User: The target is a DUF4224 domain-containing protein from Comamonas.

Target sequence: MAEFLTSQERRELTGFAWRGKQADWLRSKGLPFKTDGSRLIVLRTHVHQWLAGKKFSGGGGVNLGAIK

Starting nanobody sequence: DVQLVESGGGLVQPGGSLRLSCAASGRTFSTGIVGWFRQAPGKAREFVVAILGGISAFDAVSLEGRFTISRDNAKNTVYLQINSLRPEDTAVYYCASFRPGDPSGRHVLDPFDYWGQGTLVTVSS

A model of the two together, with the target as the first chain:
């Protein structure tokens, strides 16, 4: 399998076609990503770890100030 | 109101197979991840397998491919095929879905997701 999610996989995961919206979604869910020019890069292994319950510090829009 | 309802659990013999179903009712999400988790008595809930869209699967390495996930978007249903069942597969199996495309962001620090009530799988030795 490819190391990175495909464009279609990113659209299916986030529900958005636009990279800016995809990035916002990933940030809100705590999934790490990088931008490379016109591409969003999401590692497949990070998705797997995230599904298994891993919390990514600093990468995922985790904001400890969001005390309910 | 979105509800996930698991079915297909039951008592099976070691080496047998089961097919679990997860049907969504109410509003549907046909994109994003749908996954299966399980919790054996006295243990933490663990990740089993997930499907992204209709074609990409992510599974726990320790399960060695005995679990196959599929999605039927027309029926708003996800299936979990469990083969070569072992006594240690005994658990309550839950399906769960992450809400894709929720631009509100208001819950970014309180991740809402949808979980079913669970279906019990018992593998007698």
């Amino acid at each position: 399998m490819a190391e990175f999610l495909t464009s279609q996989e990113r659209r299916e995961l986030t529900g958005f076609a636009w990279r800016g919206k995809q990035a916002d979604w990933l940030r809100s869910k705590g999934l790490p990503f990088k931008t490379d020019g016109s591409r969003l890069i999401v590692l497949r292994t990070h998705v797997h770890q995230w599904l298994a319950g891993k919390k990514f510090s600093g990468g995922g829009g985790v904001n400890l100030g969001a005390i309910k | 109101d979105v509800q996930l309802v698991e079915s297909g659990g039951g008592l099976v013999q070691p080496g047998g197979s089961l097919r679990l179903s997860c049907a969504a009712s109410g509003r549907t999400f046909s994109t994003g991840i749908v996954g299966w988790f399980r919790q054996a008595p006295g243990k933490a809930r663990e990740f089993v397998v997930a499907i992204l869209g209709g074609i990409s699967a992510f599974d726990a390495v320790s399960l060695e491919g005995r679990f196959t996930i599929s999605r039927d978007n027309a029926k708003n249903t996800v299936y979990l095929q469990i083969n070569s069942l072992r006594p240690e597969d005994t658990a309550v199996y839950y399906c769960a879905s992450f809400r894709p495309g929720d631009p509100s962001g208001r819950h970014v620090l309180d991740p809402f997701d949808y979980w079913g009530q669970g279906t019990l799988v018992t593998v007698s030795s």

Expert: The structures and binding effects here are model predictions, so experiments might show something different.

User: Numbering sequentially along each chain, the first candidate changes the binder's S to R at position 56 in CDR2 and D to Y at position 102 in CDR3. S56 hydrogen-bonds to target E9, and D102 grazes target F16. Keep or toss, binding-wise?

Expert: Either. Predicted binding is about the same, so the starting design remains the running best. R56 forms a salt bridge with target E9 but sits near the positive R44, which may cancel the benefit. Y102 only brushes target W25.

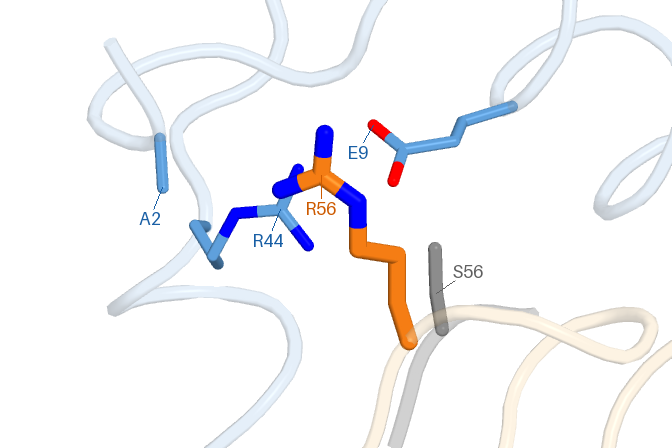
S to R at position 56 near target E9 and R44, with the old side chain gray, the new one orange and target residues blue. These views use one predicted model apiece and draw its polar contacts as dashes; the text follows the consensus of the predictions, so the two can differ.

User: Is binding better after L to H at position 52, or not? This CDR2 leucine rests against target E9, E12 and L13.

Expert: Not. It's predicted to be worse, and the mutation is dropped. No reliable pose emerges. Possibly the polar ring is a poor substitute for leucine against target L13 and the carbon stems of the glutamates.

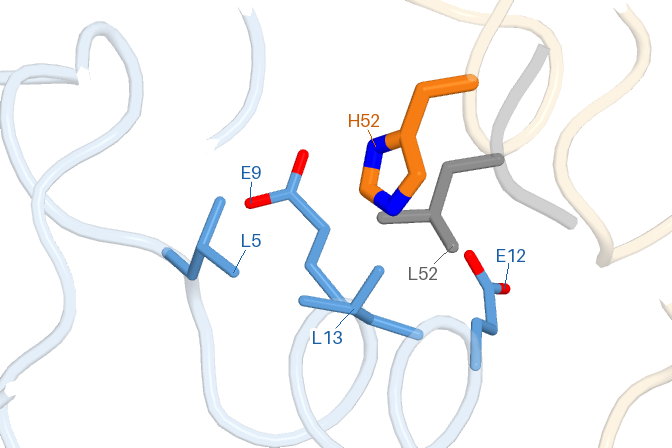
L to H at position 52, with target E9, E12 and L13.

User: Take F to W at position 112, a CDR3 residue with no consistent target contact. True or false: this candidate would outperform the running best in binding.

Expert: True, it's predicted to, and it becomes the running best. W112 lies against target L51 and hydrogen-bonds to its backbone, which phenylalanine's side chain cannot do and which probably helps. The pose shifts too: binder F58 gains target L5, binder I33 leaves L51, and binder G32 loses its backbone bond to target E12.

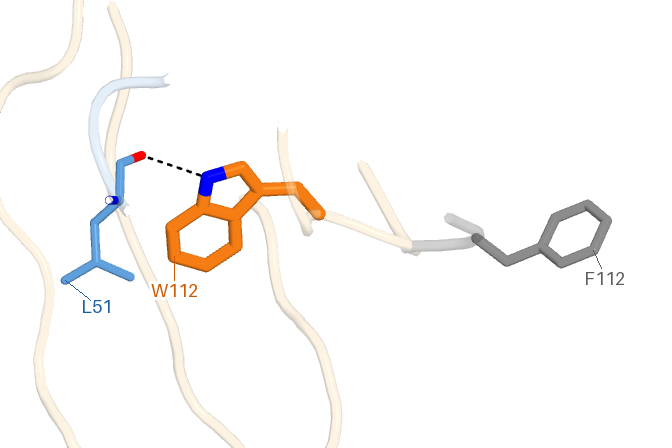
F to W at position 112 beside target L51, with the old binder overlaid on the new pose.

User: Next is A to L at position 50 in CDR2, where alanine lightly touches target L51. Claim: this candidate and the running best bind about equally. True or false?

Expert: False; it's predicted to bind far worse, so alanine stays. Its pose is uncertain, but a likely explanation is too little room for leucine beside target L51.

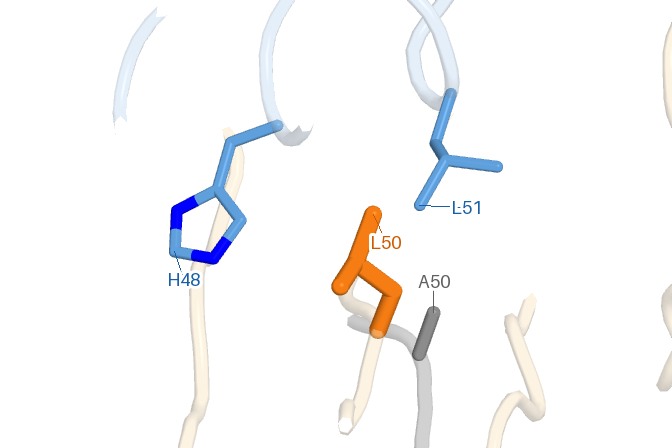
A to L at position 50, with target H48 and L51.

User: Now I to L at position 55, S to T at position 56 and F to R at position 98. In the current pose, I55 contacts target Q8 and E12, S56 hydrogen-bonds to E12, and F98 in CDR3 lies against target W50 and L51. Does the binder attach better?

Expert: No, it's expected to attach less well, and none of these is kept. L55 moves to target E9, T56 has no stable contact, and R98 merely skims target W25 and W50. Putting a charge against those rings may be costly, but the three effects can't be separated.

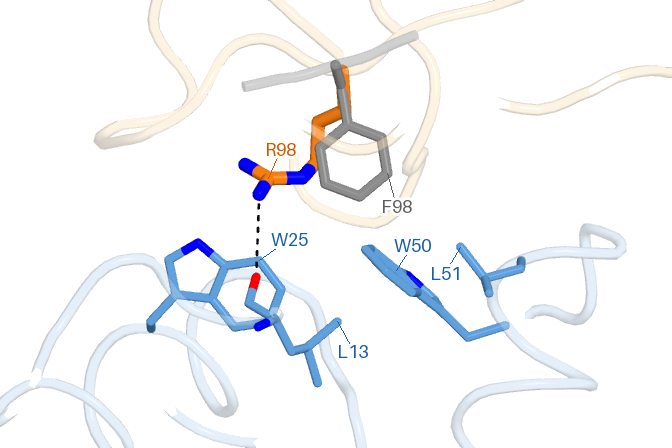
F to R at position 98, with target W25, W50 and L51.

User: What about I to L at position 55 again, with V to T at position 108? I55 sits against target Q8 and E12, while V108 in CDR3 has no lasting contact. Keep or toss?

Expert: Keep; predicted binding improves, and both enter the running best. L55 just brushes target E12 and T108 grazes target K29, which hardly explains the gain. It does suggest that L55 was not the previous candidate's main problem.

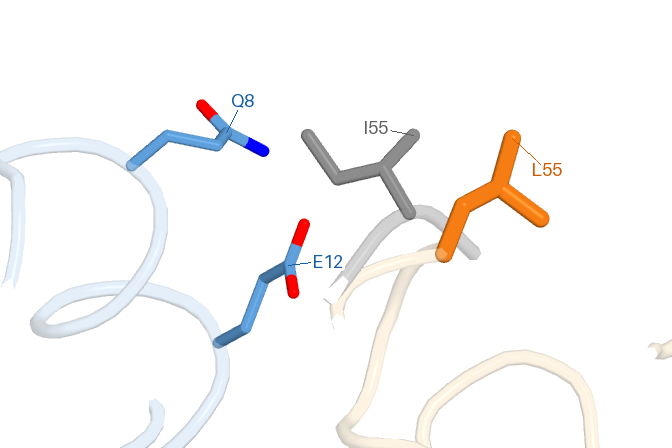
I to L at position 55, with target Q8 and E12.

User: S56 now hydrogen-bonds to target E12 through both backbone and side chain. Is binding better after S to K at position 56, or not?

Expert: Not. The prediction is worse, so serine stays. K56 finds no stable partner. Binder L55 settles against target E12, but binder L52 loses E12 and binder I33 loses target L13. Since arginine was tolerated in an earlier candidate, this loosening seems a likelier cause than charge alone.

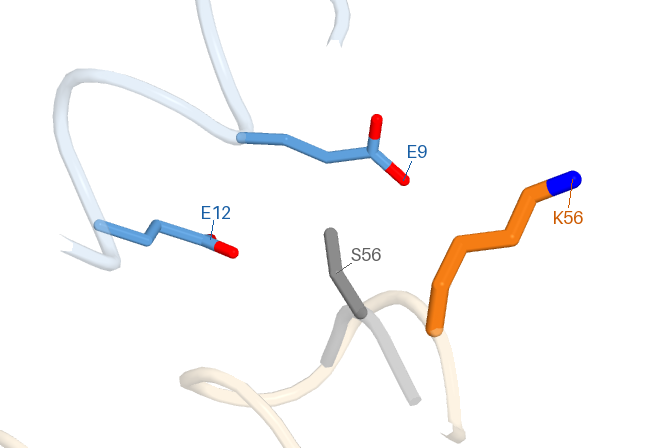
S to K at position 56, with target E9 and E12.

User: Consider V to M at position 34 and F to I at position 58. V34 in CDR1 makes no regular contact, while F58 in CDR2 nestles among target L5, R44, V47, H48 and L51. True or false: this would outperform the running best.

Expert: False, it's predicted to underperform and is set aside. M34 stays out of contact, and I58 only grazes target R44. Isoleucine probably cannot cover the patch as a flat ring does, though M34 could also contribute.

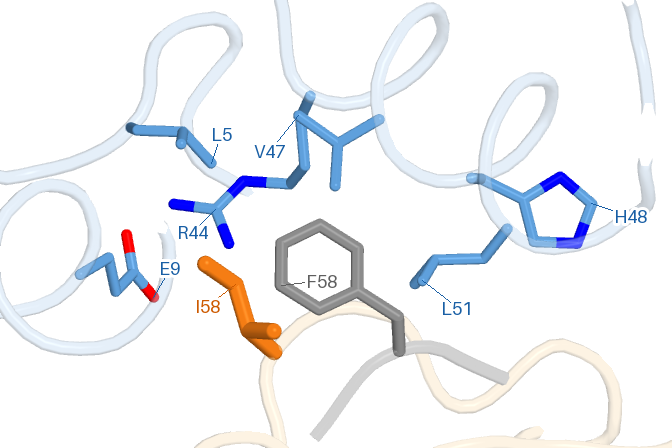
F to I at position 58, with target L5, R44, V47, H48 and L51.

User: This candidate has L to A at position 52, P to V at position 103 and W to L at position 112. L52 contacts target E12 and L13, P103 in CDR3 rests on target W25, and W112 bonds to target L51's backbone. Claim: it binds about as well as the running best. True or false?

Expert: False; computed binding is far worse, and all three are discarded. There is no dependable pose. Shrinking two contacting side chains, losing a hydrogen-bond donor and freeing a proline-stiffened loop could each hurt.

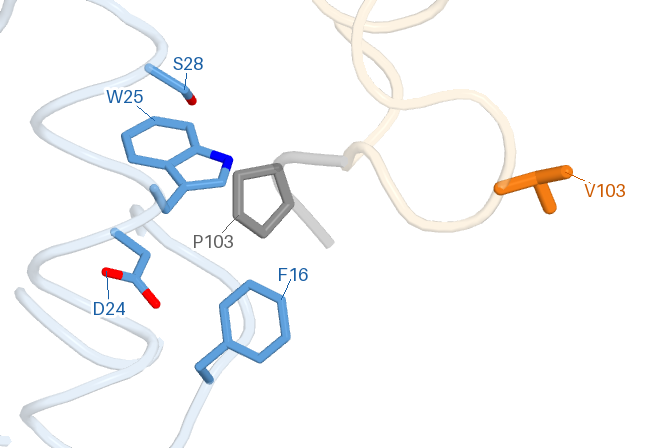
P to V at position 103 near target F16 and W25, with the candidate overlaid on the earlier design's pose.

User: Next come L to G at position 55, R to V at position 99 and P to A at position 111. L55 skims target E12. In CDR3, R99 has no consistent contact and P111 leans on target W50. Does the binder attach better?

Expert: Yes, it's predicted to, making this the running best. Neither G55 nor V99 holds a target contact, and A111 still meets target W50. The contacts don't account for the gain; the loops may simply settle more comfortably.

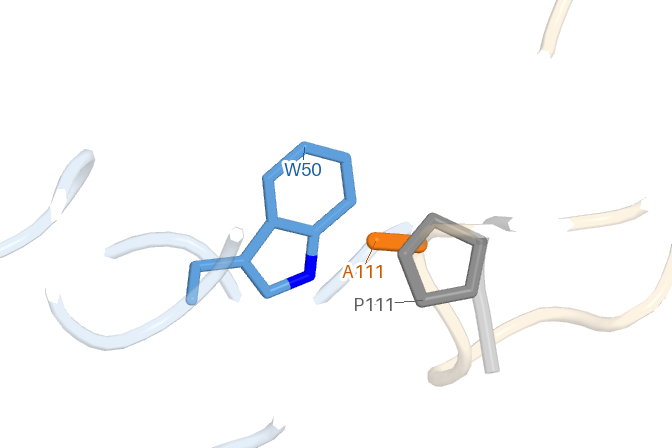
P to A at position 111, beside target W50.

User: F98 now lies against target W25 and W50. F to L at position 98: keep or toss?

Expert: Toss; predicted binding worsens. L98 retains target W50 but loses W25. Leucine is still hydrophobic, but apparently too small to span both tryptophans.

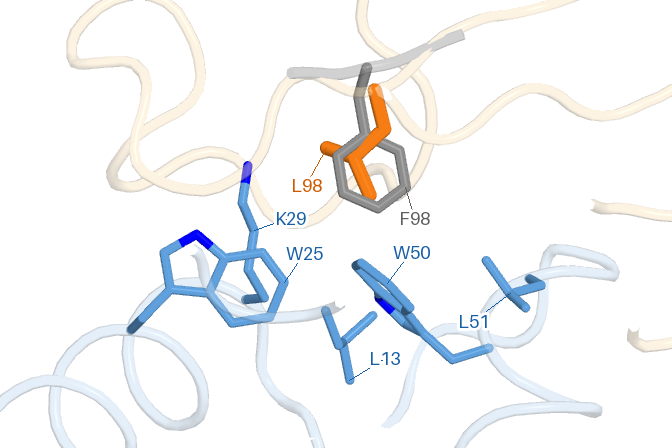
F to L at position 98, with target W25 and W50.

User: Is binding better after L to T at position 52 and F to D at position 58, or not? L52 contacts target E9 and E12, and F58 fills the patch around target V47.

Expert: Not. It's predicted to be far worse, and both are dropped. T52 barely reaches target E12. D58 hydrogen-bonds to target H48 and touches L51, but loses L5, R44 and V47. Binder G54 and S56 also lose their bonds to the target's glutamates. One new polar contact seemingly cannot replace so much packing.

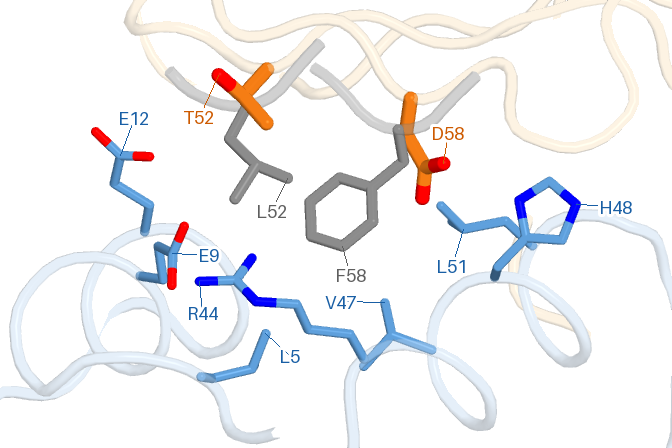
F to D at position 58 and L to T at position 52, with target E9, E12, R44, V47, H48 and L51.

User: Try F to H at position 98, the residue spanning target W25 and W50. True or false: it would outperform the running best.

Expert: False, it's expected to underperform, so phenylalanine stays. H98 still touches both tryptophans, and binder A50 gains target L51, but binder L52 loses target E9 and binder P100 loses target L13. Reaching both seems insufficient; the site probably prefers a nonpolar ring.

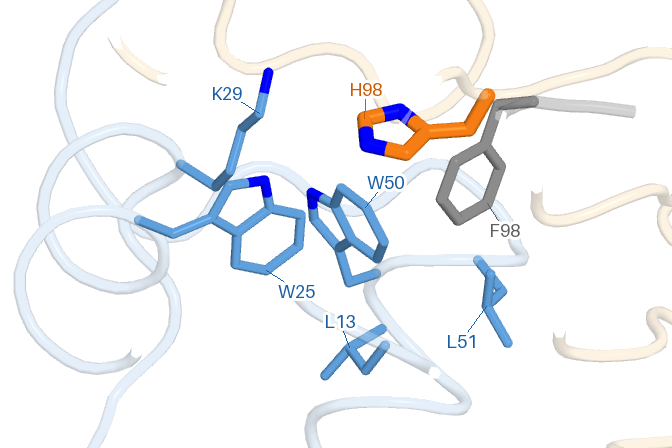
F to H at position 98, with target L13, W25 and W50.

User: Now F to Y at position 58, F to R at position 98 and H to S at position 107. F58 covers the target's V47 patch, F98 meets its two tryptophans, and H107 in CDR3 brushes its K29. Claim: this ties with the running best. True or false?

Expert: False; it's predicted to bind far worse and is rejected. Y58 keeps the patch except target L5, and S107 has no stable contact. R98 holds target W50 but loses W25 and brings its positive charge near target K29. That makes R98 a plausible culprit, though it isn't tested alone.

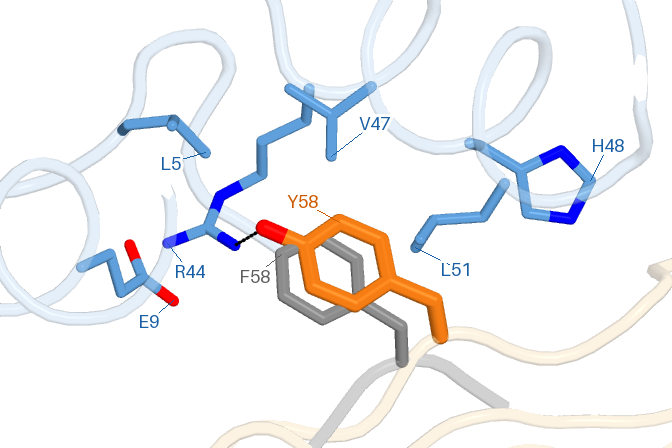
F to Y at position 58, with target L5, R44, V47, H48 and L51.

User: Does the binder attach better after A to P at position 57 and G to S at position 105? A57 in CDR2 has no regular contact, and G105 in CDR3 hydrogen-bonds through its backbone to target K29.

Expert: No, about as before in the predictions, so the running best stands. P57 remains out of contact and S105 keeps the bond, presumably because a backbone interaction needs no particular side chain.

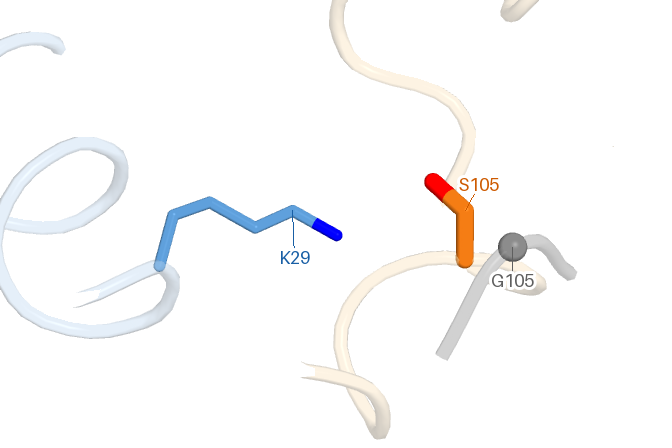
G to S at position 105, beside target K29.

User: Take L to H at position 52, F to Q at position 58 and W to E at position 112. L52 contacts target E9 and E12, F58 covers the target's V47 patch, and W112 touches and bonds to target L51. Keep or toss?

Expert: Toss; predicted binding is far worse, with no trustworthy pose. Three hydrophobic side chains turn polar or charged, probably stripping away much of the packing. H52 was already unfavorable alone; the others' shares are unknown.

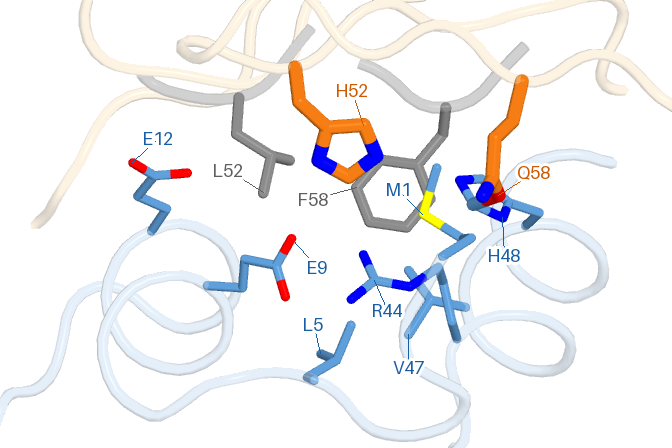
F to Q at position 58 and L to H at position 52, with target E9, E12, R44, V47 and H48.

User: Is binding better after S to I at position 56 and W to Y at position 112, or not? S56 currently hydrogen-bonds to target E9, and W112 to the backbone of target L51.

Expert: Better, yes, as modelled, and both join the running best. Y112 preserves the packing and backbone bond at target L51, its hydroxyl able to donate like tryptophan's NH. I56 only grazes target E9 and R44, so serine's bond appears dispensable. Binder A50 gains L51, while binder L52 loses E9 and binder F58 loses target L5. Neither mutation can be credited alone.

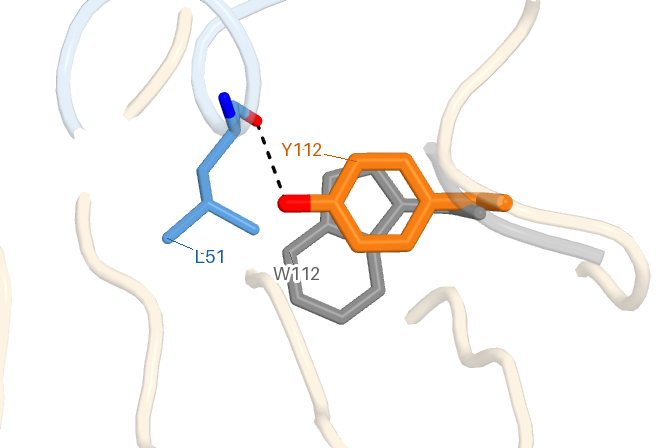
W to Y at position 112, beside target L51.

User: Next is I to V at position 33 and L to K at position 109. I33 in CDR1 rests on target L13, and L109 in CDR3 on target K29 and S57. True or false: this would outperform the running best.

Expert: False, the two are predicted to tie, and the running best is unchanged. V33 only skims target E12 and L51, and binder F58 loses target R44. K109 stays against target K29 and adds a backbone hydrogen bond involving target W50, perhaps offsetting those losses.

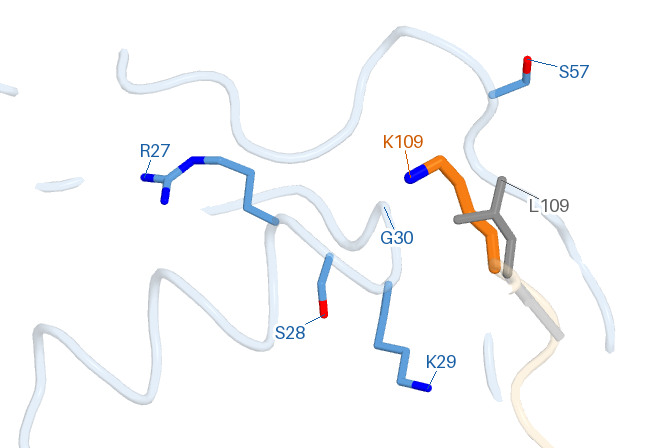
L to K at position 109, with target K29 and S57.

User: Which design is best overall, and what does this target want from a binder?

Expert: The best carries G55, I56, V99, T108, A111 and Y112. It is predicted to bind far better than the start, with a confidently modelled interface.

Final sequence: DVQLVESGGGLVQPGGSLRLSCAASGRTFSTGIVGWFRQAPGKAREFVVAILGGGIAFDAVSLEGRFTISRDNAKNTVYLQINSLRPEDTAVYYCASFVPGDPSGRHTLDAYDYWGQGTLVTVSS

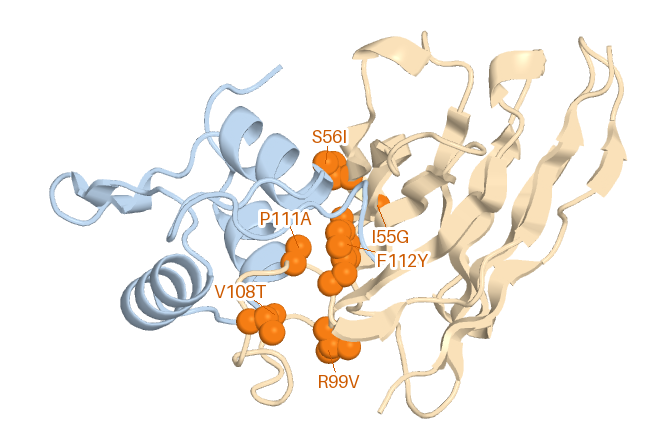
The whole final complex, with the target pale blue, the binder pale orange and side chains that differ from the start as orange spheres.

The predictions favor hydrophobic and aromatic coverage of the target's helical surface. Binder F58 spans target R44, V47, H48 and L51, and binder F98 bridges target W25 and W50. Position 112 suits an aromatic side chain that can donate a hydrogen bond to target L51's backbone. Position 50 seems to need a small residue beside L51, and position 52 does best as leucine, although its contacts vary.

Around these, the binder's framework F37 and F47 meet target A52, its I33 and P100 meet target L13, and its D110 forms a salt bridge with target K55. The backbones of binder G54, D59 and G101 bond to target E12, H48 and T14, respectively.

The predictions argue against bulk at binder position 50, smaller or polar replacements at 52, 58 and 98, and lysine at 56. They favor preserving the nonpolar contacts over trading them for polar ones.